Researcher: The target is a cadherin domain of human cadherin EGF LAG seven-pass G-type receptor 3.

Target sequence: SEKRYVAQVREDVRPHTVVLRVTATDRDKDANGLVHYNIISGNSRGHFAIDSLTGEIQVVAPLDFEAEREYALRIRAQDAGRPPLSNNTGLASIQVVDINDHIPIF

Starting nanobody, numbered sequentially along the chain: QVQLAETGGGLVQPGGARTLSCAASESISRMLIVGWYRQAPGKPRELVAEITKFGTKFYGDSLKGRFTISRDNAANTVNLQMNNLAPEDTALYYCNAIGLVRGRQVDYWGQGTQVTVSS

The two are predicted to dock like this:
């Protein structure tokens, strides 16, 4: 199954802020329930990092709404020693909110 | 609560075309991802197409080239153009929208519209 994750983050977010947590399905885990997470595309400028064990995605460099409004990260979840199946990936859409925007929580 | 209503389903001949439309009770421009899924009897629900708030599109692997998703903000609809339909495209087609409510991801689903491709 494909999982879709969305988050909004203010452009003034501080580094090390967790913005999203991805979670593999039970089918993707090995016999010990262990999965390793990687960002496989969409992170060429290095604004995000993912914890390989927890799936938490952090901002690790400052964001700039005028430079990039959306980050579409492809996340791979794989068990130990096996390449991921095509359906083991997820899409994380992290959308940047301008600090001058009106803020209705949506 | 966002409500989604699909239209455009029905019976179609093989090789034919059809446009599905999904109307939303709130502005679709506020949804972070909107799209279409389908489910044939006895099969899992699968992605057909989706489009993000900023226009990035994704399609299911087996559907490339025949289906096109678009968003019409003036009409407040998400449309799926389906071309060259075949019997394997017979399914219940669901509109899906993904938003955030108080910082939490919320998925909204329509009731579905049936597309039946028969010879």
């Amino acid at each position: 199954s494909e999982k879709r994750y969305v988050a909004q983050v203010r452009e003034d977010v501080r580094p090390h802020t967790v913005v999203l947590r991805v979670t593999a399905t039970d089918r993707d885990k090995d016999a010990n329930g262990l999965v390793h997470y990687n960002i496989i595309s969409g992170n060429s400028r290095g604004h995000f990092a993912i914890d390989s064990l927890t799936g938490e995605i952090q901002v690790v460099a400052p964001l700039d709404f005028e430079a990039e409004r959306e980050y579409a990260l492809r996340i791979r979840a794989q068990d130990a020693g096996r390449p991921p199946l095509s359906n083991n990936t997820g899409l994380a859409s992290i959308q940047v909110v301008d600090i001058n925007d009106h803020i209705p929580i949506f | 609560q966002v409500q989604l209503a699909e239209t455009g389903g029905g019976l179609v001949q093989p090789g034919g075309a059809r446009t599905l439309s999904c109307a939303a009770s709130e502005s679709i421009s506020r949804m972070l991802i909107v799209g279409w899924y389908r489910q044939a009897p006895g099969k899992p629900r699968e992605l057909v197409a989706e489009i993000t708030k900023f226009g990035t599109k994704f399609y299911g692997d087996s559907l490339k080239g025949r289906f096109t998703i678009s968003r019409d903000n003036a009409a407040n609809t998400v449309n799926l153009q389906m071309n060259n339909l075949a019997p394997e495209d017979t399914a219940l087609y669901y509109c899906n929208a993904i938003g955030l409510v108080r910082g939490r991801q919320v998925d909204y689903w329509g009731q579905g519209t049936q597309v039946t491709v028969s010879s």

Modeller: All structures and binding effects discussed here are computed predictions, not experimental measurements.

Researcher: What happens with histidine in place of the binder's Arg102, in CDR3?

Modeller: Predicted affinity is lower. Arg102 has no lasting contact with the target, and the variant cannot be placed with confidence, so contacts don't explain the loss. The starting design remains the baseline.

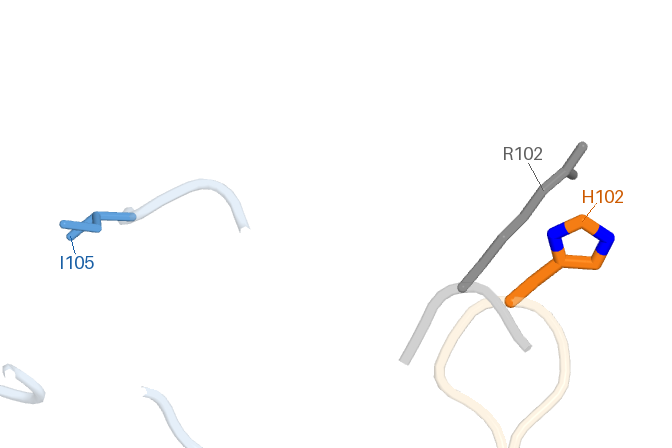
Histidine in place of Arg102 near target Ile105, with the old side chain gray, the new one orange and target residues blue. The close-ups each come from a single predicted structure, whose polar contacts are dashed; some don't hold up in repeat predictions, and the text doesn't count them.

Researcher: And tryptophan in place of Arg102?

Modeller: That also scores below the baseline, with no reliable binding geometry. Both mutations trade a flexible, positive side chain for a ring, so arginine's charge or flexibility may help indirectly.

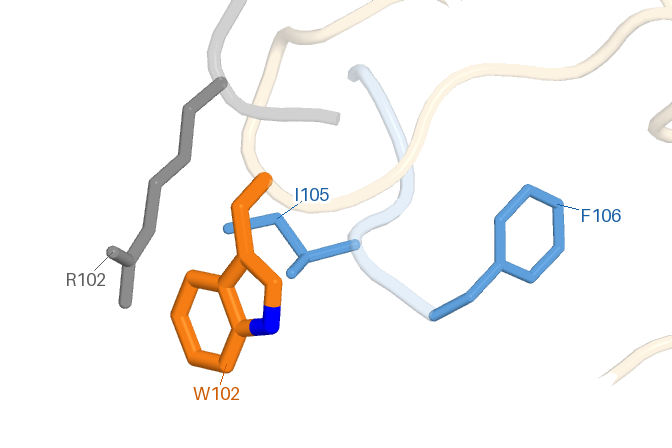
Tryptophan in place of Arg102, with target Ile105 and Phe106.

Researcher: What about tyrosine in place of Leu100, in the same loop?

Modeller: It is expected to be a weaker binder. Leu100 lies against the target's Val6, Ala7 and Gln8. Tyrosine's position is uncertain, but a long, rigid ring may fit that stretch less well than a compact, branched side chain.

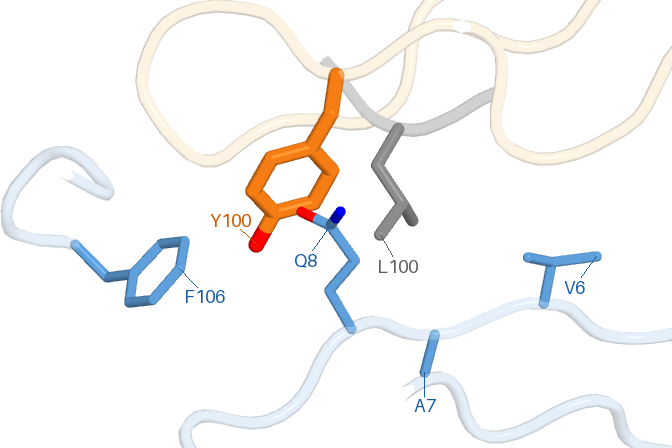
Tyrosine in place of Leu100, with target Val6, Ala7, Gln8 and Phe106.

Researcher: In CDR2, how does the binder fare with isoleucine in place of Thr52 and tryptophan in place of Phe54?

Modeller: The pair is predicted to diminish binding. Thr52 touches and hydrogen-bonds to the target's Glu70, while Phe54 rests against Arg69, Glu70 and Gln95. Isoleucine has no hydroxyl for that bond, and tryptophan needs more room. Without a dependable structure, either could be responsible.

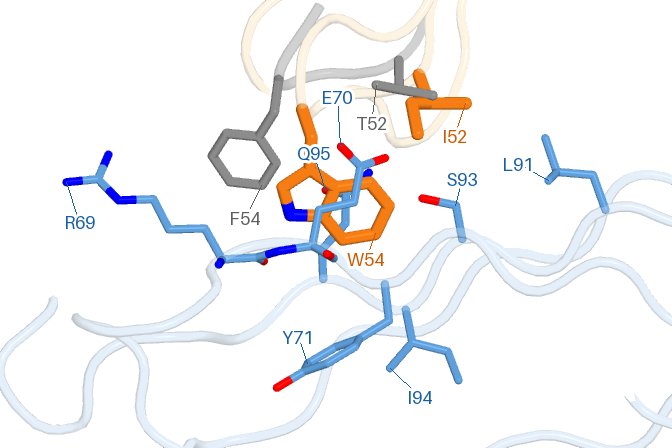
Isoleucine in place of Thr52 and tryptophan in place of Phe54, overlaid on the baseline pose near target Arg69, Glu70 and Gln95.

Researcher: Next, serine in place of Lys53 and lysine in place of Phe54?

Modeller: This variant scores below the baseline. The binder's Lys53 leans on the target's Gln95, and serine is much shorter. Lysine at 54 removes the ring and could put a positive charge near target Arg69. The new arrangement is unresolved, and the two effects can't be separated.

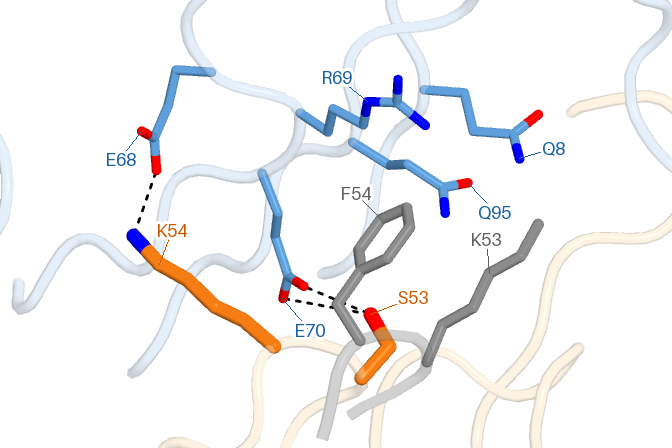
Serine in place of Lys53 and lysine in place of Phe54, with target Arg69, Glu70 and Gln95.

Researcher: How about glutamine in place of Leu32, in CDR1, with lysine in place of Thr52?

Modeller: Predicted affinity falls. Leu32 covers the target's Val6 and Gln95, and its backbone hydrogen-bonds to Gln95. Polar glutamine may be a poorer partner for valine. Lysine could in principle pair with target Glu70, but may be too long for threonine's spot; no trustworthy pose emerges to check either idea.

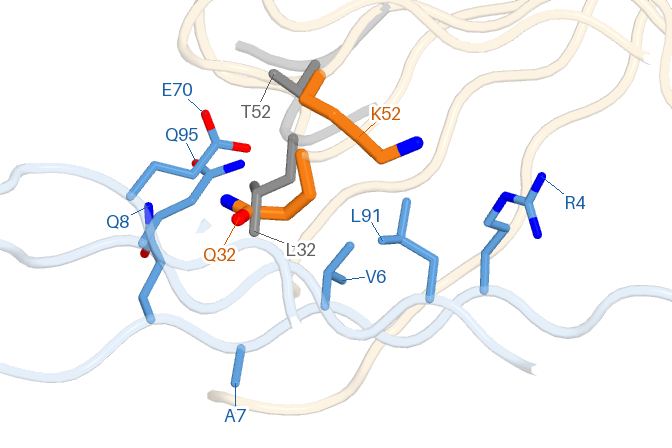
Glutamine in place of Leu32 and lysine in place of Thr52, overlaid on the baseline pose near target Val6, Glu70 and Gln95.

Researcher: What do glycine in place of Arg30, in CDR1, and valine in place of Ile98, in CDR3, do together?

Modeller: They are predicted to diminish binding. Arg30 has no persistent target contact, whereas Ile98 sits against the target's Arg4 and Val6. Valine, one carbon smaller, may leave a gap, or glycine may loosen CDR1. The variant's placement is too uncertain to say.

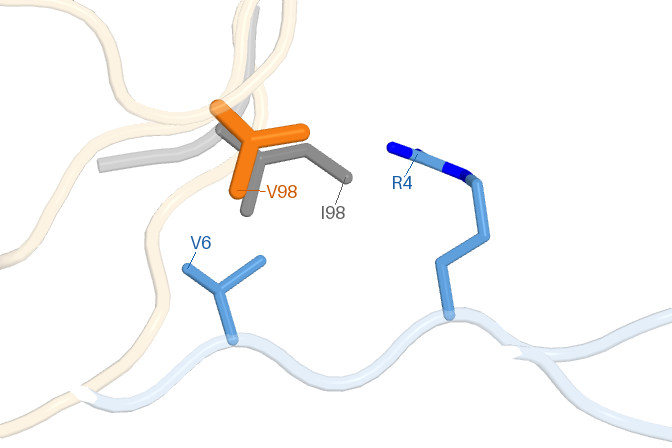
Valine in place of Ile98, with target Arg4 and Val6.

Researcher: And serine in place of both Arg30 and Thr52?

Modeller: A weaker binder is expected, with no settled orientation. Serine keeps a hydroxyl that could bond to the target's Glu70 but lacks threonine's methyl group. That methyl may help the fit, although losing Arg30 could also account for the result.

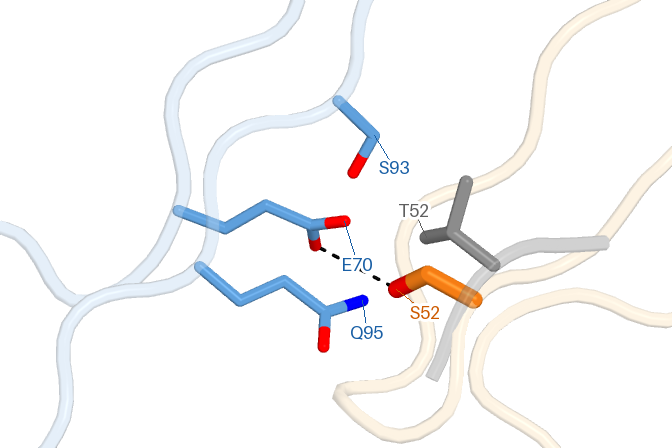
Serine in place of Thr52, with target Glu70, Ser93 and Gln95.

Researcher: What about isoleucine in place of Thr52 with tryptophan in place of Leu100?

Modeller: The combination scores below the baseline. It removes the hydroxyl that bonds to target Glu70 and puts a large ring where leucine meets target Val6, Ala7 and Gln8. Both are plausible costs, but the new contacts can't be determined.

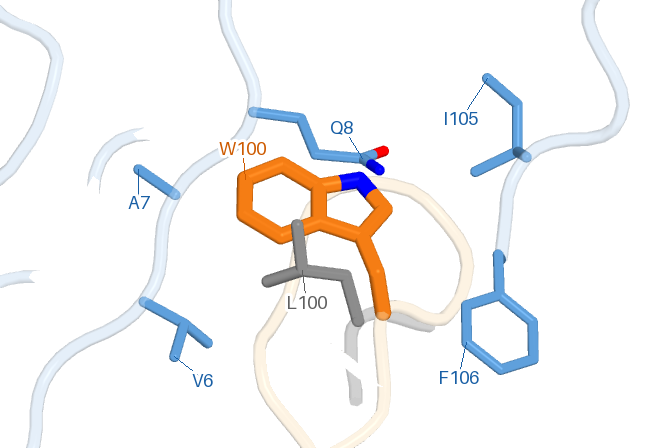
Tryptophan in place of Leu100, overlaid on the baseline pose near target Val6, Ala7 and Gln8.

Researcher: Take asparagine in place of Phe54 and tryptophan in place of Phe58, both in CDR2.

Modeller: Predicted affinity is lower, and the binding mode is unclear. Asparagine offers much less surface to the target's Arg69, Glu70 and Gln95. Tryptophan enlarges the ring at 58, which in the baseline contacts target Arg74 and Leu91.

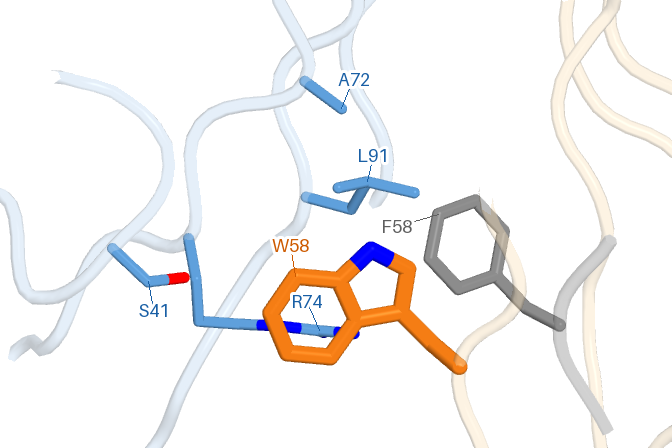
Tryptophan in place of Phe58, with target Ala72, Arg74 and Leu91.

Researcher: What does tryptophan in place of Phe58 do alone?

Modeller: It too is predicted to diminish binding, so this mutation carries a cost even with Phe54 intact. The structure is uncertain, but the surface at target Arg74 and Leu91 may accommodate a single ring better than a fused pair.

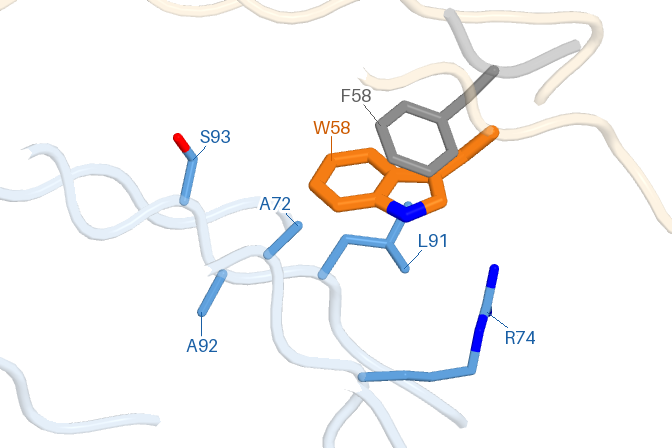
Tryptophan in place of Phe58, with target Arg74, Leu91 and Ser93.

Researcher: And leucine in place of Glu26, in CDR1?

Modeller: The variant scores below the baseline. Glu26 doesn't regularly touch the target, and leucine yields no convincing pose. Swapping a charge for a greasy side chain changes the loop's character, but contacts offer no explanation.

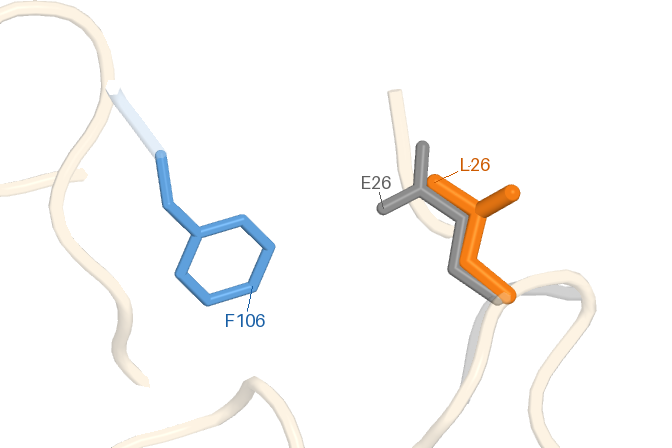
Leucine in place of Glu26, overlaid on the baseline pose near target Phe106.

Researcher: How about lysine in place of Leu100?

Modeller: It is expected to be a weaker binder, again without a firm placement. Lysine would bring a charge to the target's largely nonpolar Val6 and Ala7. With the tyrosine and tryptophan variants, this suggests that a medium-sized, nonpolar side chain suits the position.

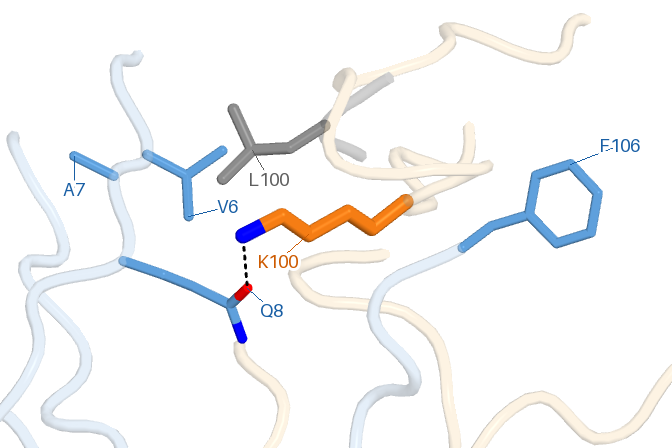
Lysine in place of Leu100, with target Val6, Ala7, Gln8 and Phe106.

Researcher: What happens with aspartate in place of Glu50, in CDR2?

Modeller: Predicted affinity is much higher, and this becomes the baseline. Glu50 both presses against the target's Arg4 and forms a salt bridge with it. Aspartate, one carbon shorter, keeps only the salt bridge. Elsewhere, the binder's Leu32 gains contact with target Gln8, and Leu100 loses contact with Val6. The shorter acid may hold the charge pair with less crowding and let the loops settle differently, though these small shifts don't fully explain so large a gain.

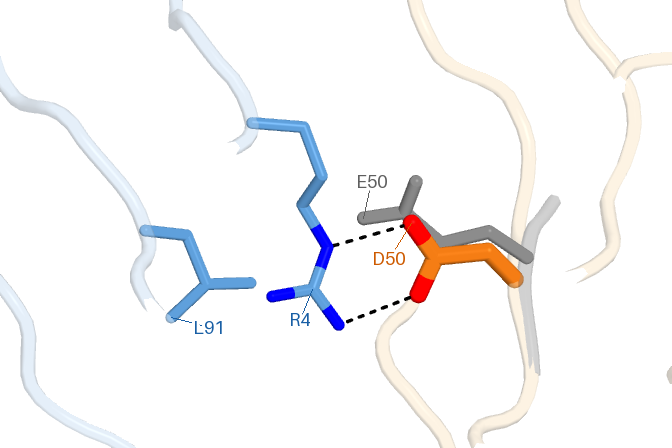
Aspartate in place of Glu50, with target Arg4 and Leu91.

Researcher: With Asp50 kept, what about alanine in place of Val34, in CDR1?

Modeller: It scores far below the baseline. Val34 makes no consistent target contact, and the variant finds no well-defined position. Valine may support the loop from within, keeping the neighbouring Leu32 and Ile33 presented to the target, but that is an inference. Valine stays.

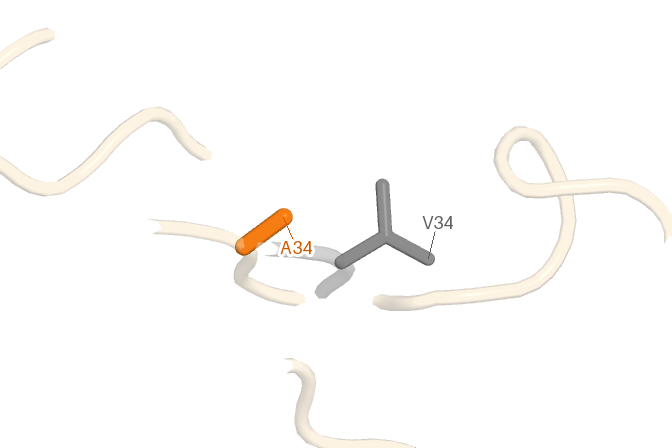
Alanine in place of Val34, with no target residue close enough to draw.

Researcher: And serine in place of Lys53 with tyrosine in place of Phe54?

Modeller: The pair is predicted to boost binding, and both mutations join the baseline. Lys53 only grazes the target's Gln95 in the Asp50 design, whereas serine hydrogen-bonds to it. Tyrosine keeps the ring contacts with target Arg69, Glu70 and Gln95 and adds a hydrogen bond to the backbone of Val96. The binder's Leu32 gives up its backbone bond to Gln95. The new bonds may outweigh that loss, but this variant can't divide the credit.

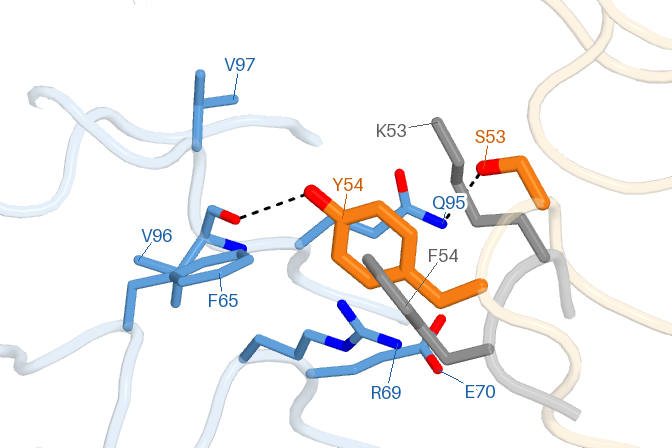
Serine in place of Lys53 and tyrosine in place of Phe54, with target Arg69, Glu70, Gln95 and Val96.

Researcher: From there, what does aspartate in place of Tyr54 do?

Modeller: A much weaker binder is expected. The nanobody adopts a different pose, where Asp54 touches the target's Gly42 and hydrogen-bonds to the backbone of Asn43 and Ser44 and to the Ser44 side chain. Tyrosine's contacts are gone. A small acid probably can't replace the ring and may be repelled by target Glu70, so Tyr54 stays.

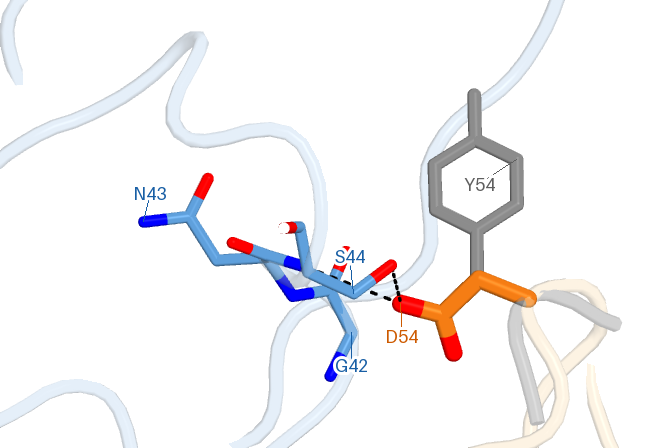
Aspartate in place of Tyr54, with the earlier binder overlaid on the new pose near target Gly42, Asn43 and Ser44.

Researcher: What about phenylalanine in place of Tyr54?

Modeller: Predicted affinity is far lower. The ring still meets the target's Arg69, Glu70 and Gln95, but the hydrogen bond to the Val96 backbone disappears. The binder's Leu32 regains contact with Gln95, and Leu100 with Val6, without making up the loss. Since Ser53 is unchanged, this isolates tyrosine's hydroxyl and suggests that its bond matters greatly.

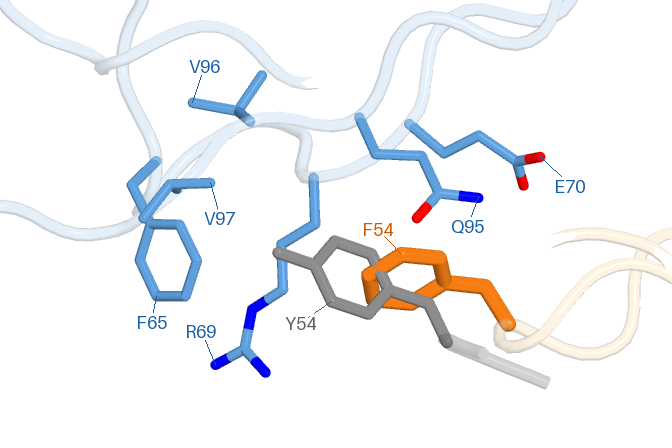
Phenylalanine in place of Tyr54, with target Arg69, Glu70, Gln95 and Val96.

Researcher: Which design comes out best overall?

Modeller: The one with aspartate in place of Glu50, serine in place of Lys53 and tyrosine in place of Phe54. It is expected to be a much stronger binder than the start, with moderate confidence in its modelled interface.

Its sequence is: QVQLAETGGGLVQPGGARTLSCAASESISRMLIVGWYRQAPGKPRELVADITSYGTKFYGDSLKGRFTISRDNAANTVNLQMNNLAPEDTALYYCNAIGLVRGRQVDYWGQGTQVTVSS

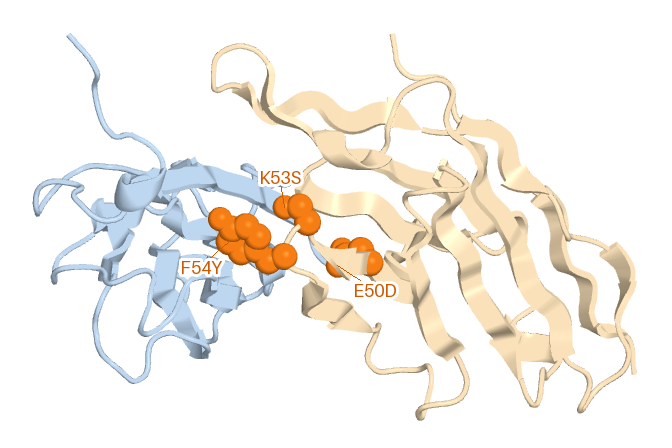
The final complex, with the target pale blue, the binder pale orange and side chains that differ from the start as orange spheres.

Researcher: So what does this target want from a binder?

Modeller: The predictions favor closely fitted polar contacts along a surface made mostly of strands. In the binder's CDR2, that means a short acid at 50 for target Arg4, and tyrosine at 54, its ring against Arg69, Glu70 and Gln95 and its hydroxyl reaching the Val96 backbone. Those two choices have the clearest support. Small hydroxyl side chains complete the patch: Thr52 and Thr56 bond to target Glu70, and Ser53 to Gln95, though none is tested alone.

Around them, the predictions favor moderately sized nonpolar residues. The binder's Leu32, Ile33, Ile98 and Leu100 together cover target Arg4, Val6 and Gln8, and Phe58 meets Leu91. The binder's Gln105 adds hydrogen bonds to the backbone of Arg4 and Val6.

They disfavor bulkier rings at 58 or 100, lysine at 100, and losing either the ring or the hydroxyl at 54. They also favor keeping the binder's Glu26, Val34 and Arg102, whose tested replacements lower predicted affinity even though these residues have no stable contact with the target.